An arginine on a target loop sits at the heart of this site, where four side chains of the starting binder converge on it. The target is a GP-PDE domain-containing protein from Streptomyces, and the binder is a 63-residue minibinder.

Target sequence: MYGHRGARVEEPENTLRSFRRALALGADGIELDVRVSADGHLVIIHDAAVDRTTDGTGEIAALTLAEIQSLDAGSGERIPTFEEAMEVCAGLVQIEIKAPEAVEALAERDKRIPLPEGAVITSFSRTAVESSARLMPHVPRGLITHHPGDEMLEQALDLKATWVCPELKPELTRELVDRCHAASVEVDAWPAGDREKLLRFVEIGADAVTTDYPGRVREWLGEL

Starting binder: MTEEELKEFVRRVQEVAKEKDAEFKLYPKKDGTYYAKLIRYNPKKGRYRFVKHLDPEDFEGLR

In silico complex, binder last:
Amino acid sequence: MYGHRGARVEEPENTLRSFRRALALGADGIELDVRVSADGHLVIIHDAAVDRTTDGTGEIAALTLAEIQSLDAGSGERIPTFEEAMEVCAGLVQIEIKAPEAVEALAERDKRIPLPEGAVITSFSRTAVESSARLMPHVPRGLITHHPGDEMLEQALDLKATWVCPELKPELTRELVDRCHAASVEVDAWPAGDREKLLRFVEIGADAVTTDYPGRVREWLGEL
Amino acid sequence: MTEEELKEFVRRVQEVAKEKDAEFKLYPKKDGTYYAKLIRYNPKKGRYRFVKHLDPEDFEGLR
């Protein structure tokens, strides 16, 4: 079970506080989003702009690390660097890539400081997953999609991805998950935001779930 | 976002703001939905400080 941007409902999303909270609530890993600052630093944020999740305004790609880390990301938290996030998330981690420059920056860092053994690089972008396969062939990768189905599995195989991260749709069936497993592809399903969805993911044999509610999901899993 | 959906979002934001002893502001998104930012007075700084954003999705999956 992955905490989506940490424990994003309880704590400010994509902050060290959110990551620590998710792990304390019993998350097995963290899902987080990476982008690159104007001066080439990997930072942890979902949106291209800082406006929604901080007290500032502007595009990450137009701000330096110093400017980004001067912002309040909620309750005195800062937008983390990738390095700061890895110190907290040093186990299972899903690293979601939004743009090609983040793949290149991550690959350059990986040459100096290898990603943790439990890391998986994920994206909605086929181009980003393809670049990850080329630049970091030793790091597992996953395709995120709104559209579970046979095309999803075909695309994952073309990308040499060992994970798919499908949204819950009627097409996400036990039979589809069985076909993924037969092809050595694991399934991380989302959103696991309520008990009914969680029970559905267990029924289909999903290997992981991604949730905004790590404490509730841990409790529900304990009930079976 | 419908007017009814916005009213319900505001109601839930007001509940969270009360729990956190905070005020809030609403901000429009490009897709026609809204998000909120919680703020609270910080007497040490003599000004309001950002506490947390809230999205409509934060209230989905709760019963």

All structures and effects on binding here are computed predictions, not measurements.

That arginine, target R52, meets binder Y35, K37, H53 and D55. The binder's third strand pairs with the backbone of target S75, and the loop after it forms salt bridges to target R8 through D55 and D58. Every edit is to the binder, and each mutant is made from and compared with the running best, initially the starting design.

## Mutant 1

K29R+L62Y+R63M leaves the calculation essentially unmoved and is not kept. Tyrosine at 62 gains a hydrogen bond to target R216 but loses the leucine's contact with target Y213, while the new arginine approaches the like charge of target R52. These changes may cancel. Position 63 makes no lasting contact either way.

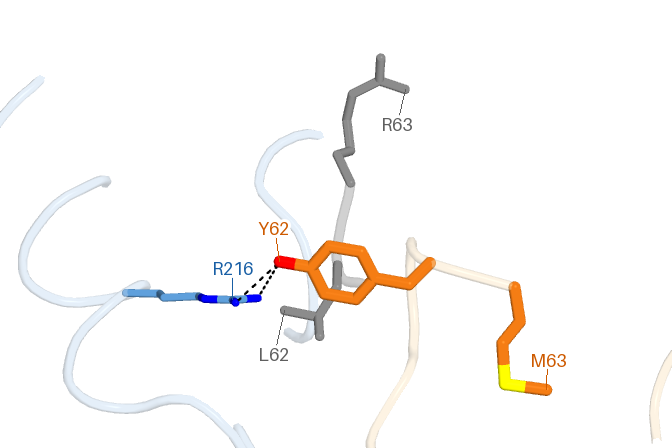
L62Y and R63M with target R216, showing old side chains in gray, new ones in orange and target residues in blue. Each close-up shows one of several predicted models, with close polar atoms joined by dashes; the text counts only contacts that most of the models share.

## Mutant 2

F50P+L54Y+R63M is strongly disfavored by the calculation, and the binder cannot be placed reliably. Of the replaced residues, only F50 has steady contacts, lying against target T53, T54 and D72 through G74. Losing its ring is a plausible cause, though the edits are not separated.

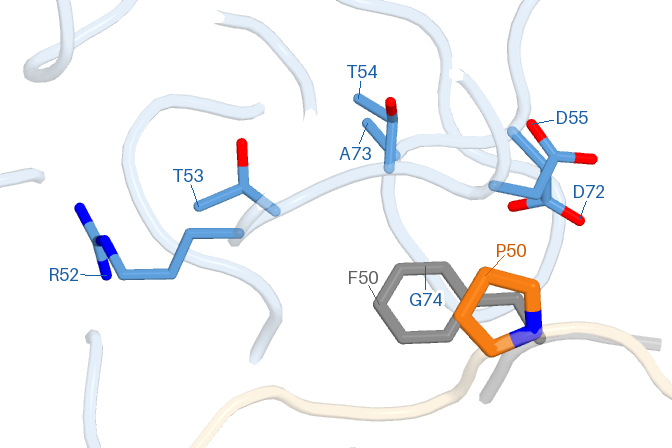
F50P beside target R52 to D55 and D72 to G74.

## Mutant 3

With K52I+R63M, the calculation turns sharply against the design and finds no dependable pose. Binder K52 hydrogen bonds to the backbone of target R8 and rests along V9, E11 and P12. Isoleucine cannot make that bond, which may matter in this sequence.

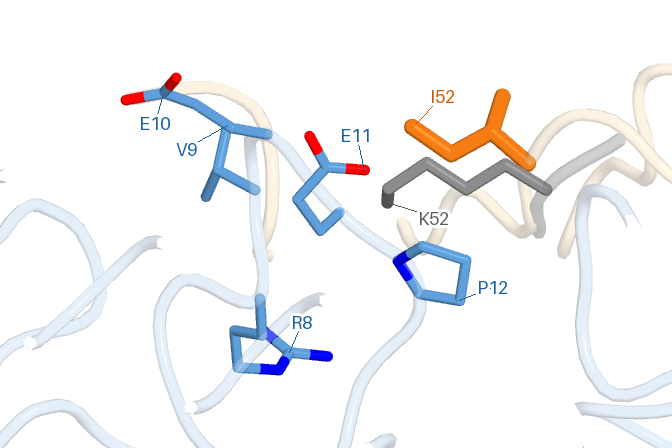
K52I overlaid on the earlier pose, with target R8 to P12.

## Mutant 4

F50P+G61Y+L62Y is heavily disfavored, leaving the binding mode uncertain. The F50 ring is again removed, while two bulky tyrosines enter the binder loop near target R216. Either change could be responsible.

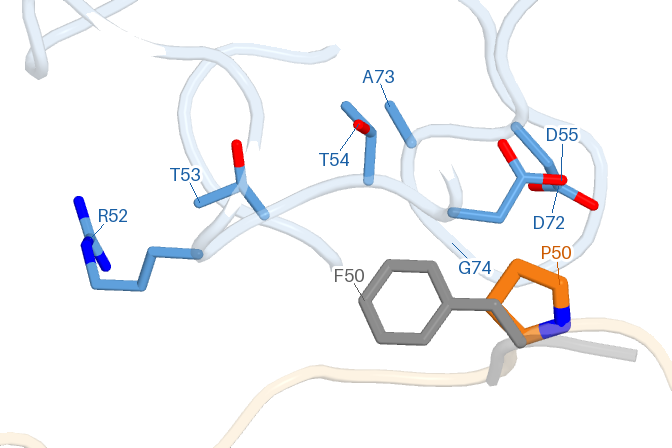
F50P with the target loops bearing T53 and G74.

## Mutant 5

For Y35R+D55G+E60D, the calculation is strongly unfavorable and yields no trustworthy pose. Glycine removes binder D55's salt bridges to target R8 and R52, and arginine puts positive charge where binder Y35 leans on R52. Both seem ill suited to this basic patch.

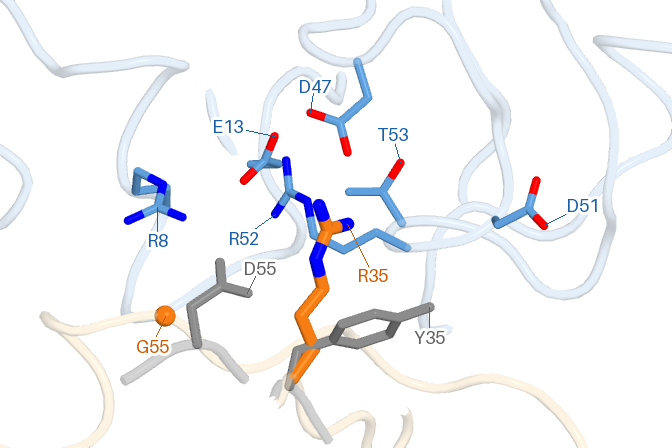
D55G and Y35R overlaid on the earlier pose, near target R8, E13 and R52.

## Mutant 6

K7R+H53A+L62E is neither favored nor disfavored, and is dropped. Alanine still touches target R52 but gives up the histidine's hydrogen bonds to target E13 and R52. Binder position 62 loses its contacts, and position 7 has none. The histidine's bonds therefore look dispensable.

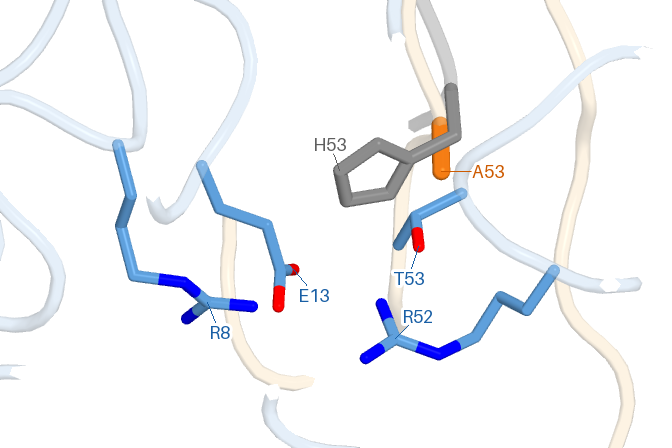
H53A among target R8, E13, R52 and T53.

## Mutant 7

K52I+H53V+R63M is favored by the calculation and becomes the running best. Binder I52 sits against target E11 and P12, and V53 against target T53, so nonpolar contact stands in for the old hydrogen bonds. Only H53V distinguishes this from mutant 3, making it decisive in this background. Valine's preference for strands may help seat its neighbor, though the contacts alone do not explain the reversal.

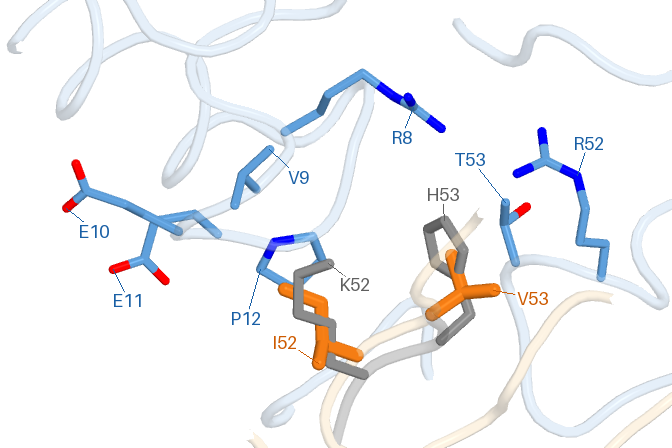
K52I and H53V with target R8 to P12, R52 and T53.

## Mutant 8

D55S+D58K+L62V is disfavored by a wide margin, with no settled pose. Both acids that pair with target R8 disappear, along with the salt bridge to target R52, and lysine adds a like charge. Lost charge complementarity is the likely explanation.

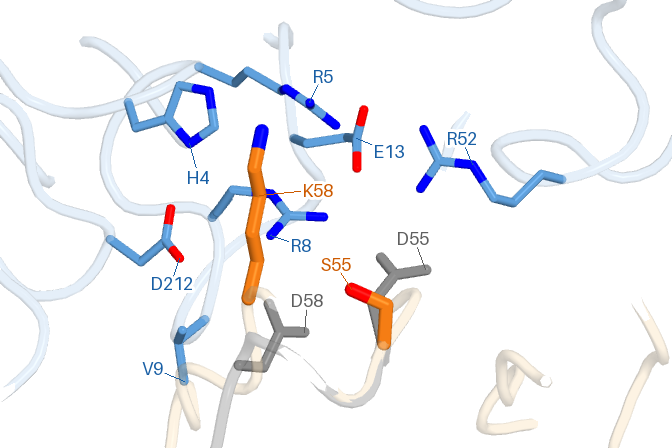
D58K and D55S overlaid on the earlier pose, near target R8, R52 and D212.

## Mutant 9

Y35L+L54M+G61D fares far worse in the calculation, and its placement is unclear. Binder L54 only grazes target V9, and G61 has no steady partner. Suspicion falls on removing the Y35 ring from target R52, since flat aromatic faces suit arginine, but that edit is not isolated.

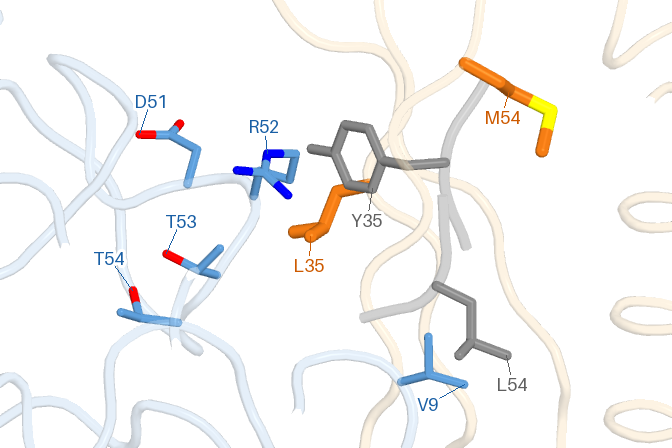
Y35L and L54M overlaid on the earlier pose, with target V9 and D51 to T54.

## Mutant 10

F50H+P56A+E57P comes out about level, so the running best stands. Histidine retains contact with target A73 and G74, keeps the S75 pairing and adds a hydrogen bond to the target T53 backbone. The binder shifts, and its D58 loses touch with target V9 and Y213. Another ring appears acceptable at position 50.

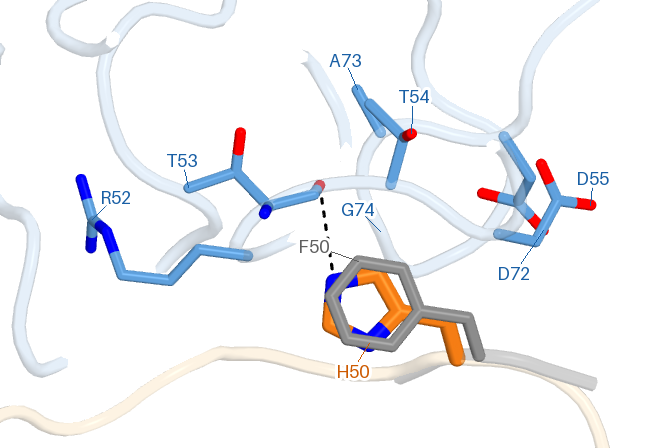
F50H beside target T53, A73 and G74.

## Mutant 11

K29R+L62Y makes no appreciable difference to the calculation and is left behind. The arginine merely brushes target R52, and the tyrosine, like the leucine it replaces, finds no consistent partner.

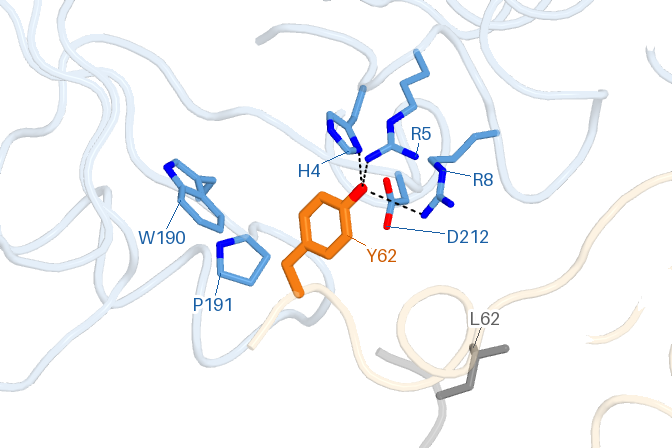
L62Y with target R8, W190, P191 and D212, the old binder overlaid on the new pose.

## Mutant 12

R49K+F50S is strongly disfavored, and no reliable complex emerges. Serine is too small to cover the target surface beneath F50, and lysine may reproduce R49's salt bridge to target D72 poorly. Their shares of the loss are unknown.

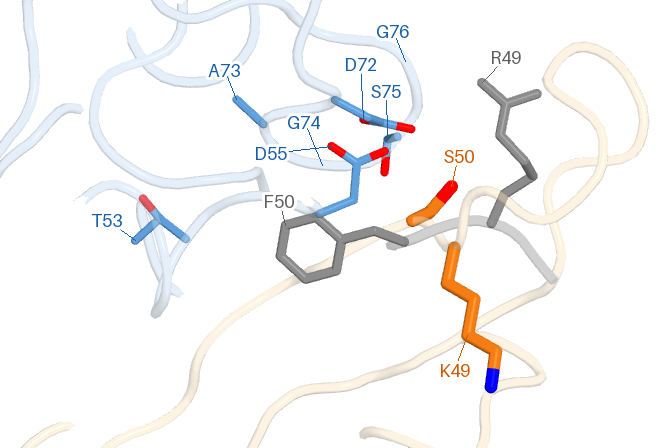
F50S and R49K with target T53 and D72 to G76.

## Mutant 13

I52A+G61D is disfavored by the calculation, with the pose left in doubt. Alanine probably cannot fill the isoleucine's place against target E11 and P12. However, G61D also appears in mutant 9 and could carry its own cost.

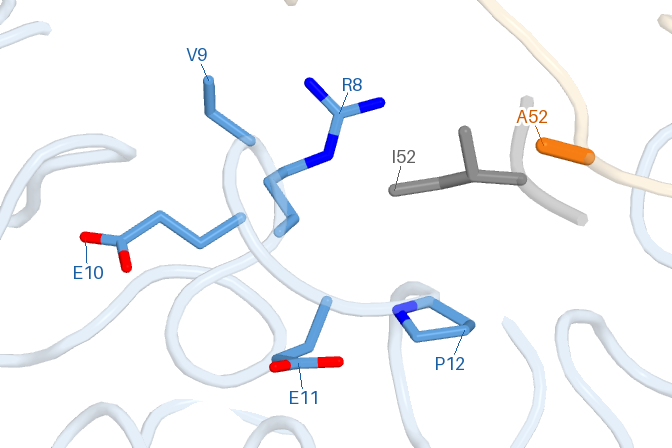
I52A beside target R8 to P12.

## Mutant 14

K37R+I52V+D58N draws a large penalty from the calculation and has no convincing pose. Each edit looks conservative, yet each alters a contact. Asparagine lacks the charge that pairs with target R8, valine offers less surface to target E11 and P12, and arginine may disturb K37's bonds to the target backbone at D51 and T54.

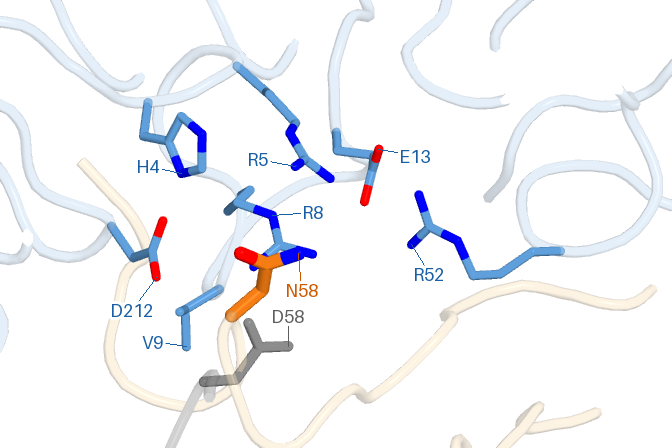
D58N overlaid on the earlier pose, near target R8, V9 and D212.

## Mutant 15

V51L+L54I is strongly favored by the calculation and takes over as the running best. Binder position 51 keeps the same backbone hydrogen bonds to target S75, while position 54 loses a faint touch on target V9. The contacts do not explain the gain; better packing of the strand within the binder is one possibility.

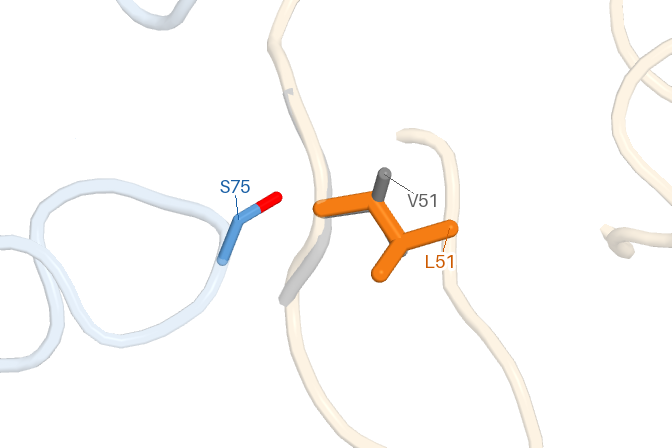
V51L beside target S75.

## Mutant 16

F50P+I54Y+L62Y is disfavored. Proline preserves the pairing with target S75 but trades contact with target T53, T54 and A73 for target D55 and D72. The tyrosines reach target V9, Y213 and R216, while binder I52 slips off target P12. The added contacts apparently fail to repay those lost.

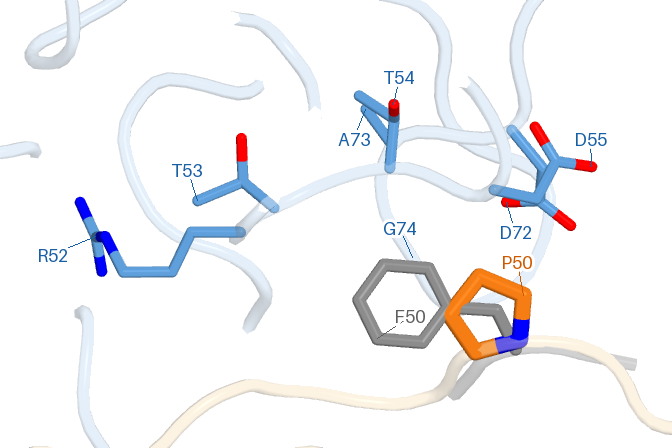
F50P with target T53, D55, D72 and G74.

## Mutant 17

V53T+D55S+E60R loses ground in the calculation. Threonine gains a hydrogen bond to the target R52 backbone, and E60R removes an acid from beside target D194. Serine, however, only skims target R8 and R52, and binder R49 parts from target D72. The missing salt bridges probably outweigh the gains.

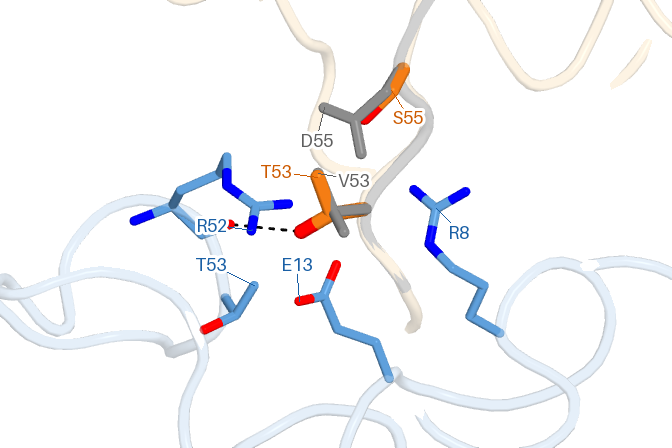
D55S and V53T among target R8, E13, R52 and T53.

## Mutant 18

Q14E+F50P+L51V is heavily disfavored by the calculation. Proline again abandons target T53, T54 and A73, position 51 loses a backbone bond to target S75, and binder K37 comes off target R52. A new salt bridge from binder R49 to target D55 seems insufficient compensation. Position 14 makes no steady contact.

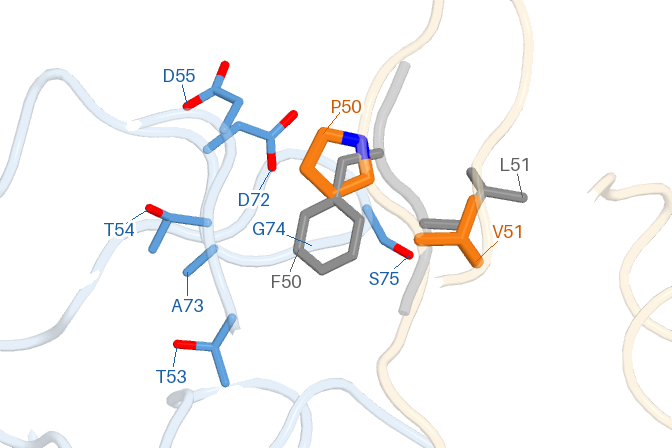
F50P and L51V with target T53 to D55 and D72 to S75.

## What the target wants

The overall best is mutant 15, which carries V51L+K52I+H53V+L54I+R63M. It is strongly favored over the start, and its interface is predicted with confidence.

Final binder: MTEEELKEFVRRVQEVAKEKDAEFKLYPKKDGTYYAKLIRYNPKKGRYRFLIVIDPEDFEGLM

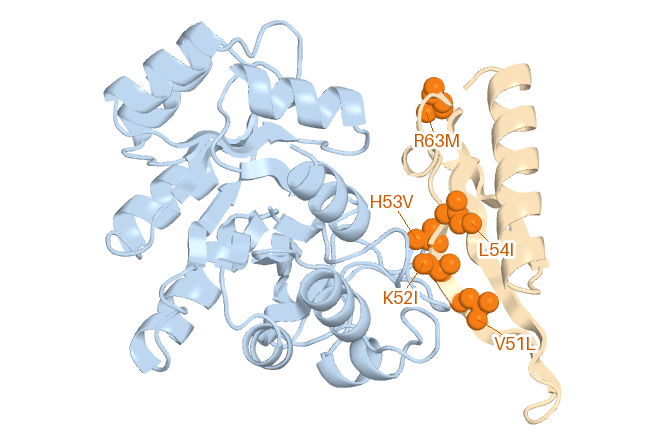
The final complex, with the target pale blue, the binder pale orange and side chains that differ from the start as orange spheres.

The predictions favor a binder strand whose backbone pairs with target S75 at positions 50 and 51. Along it, they favor arginine at 49 for target D72, a ring at 50 over target A73 and G74, and isoleucine at 52 against target E11 and P12, provided valine accompanies it at 53. Leucine at 51 and isoleucine at 54 are favored as a pair.

Around the target's arginines, the predictions favor keeping binder D55 for R8 and R52, D58 for R8, Y35 against R52, and K37 bonded to the nearby target backbone. These preferences are inferred from combined edits.

The changes to avoid are those seen in disfavored mutants: proline or serine at 50, a smaller side chain at 52, loss of the ring at 35, and loss of either acid at 55 or 58. Edits at binder positions 29 and 62 show no predicted benefit in the combinations tried.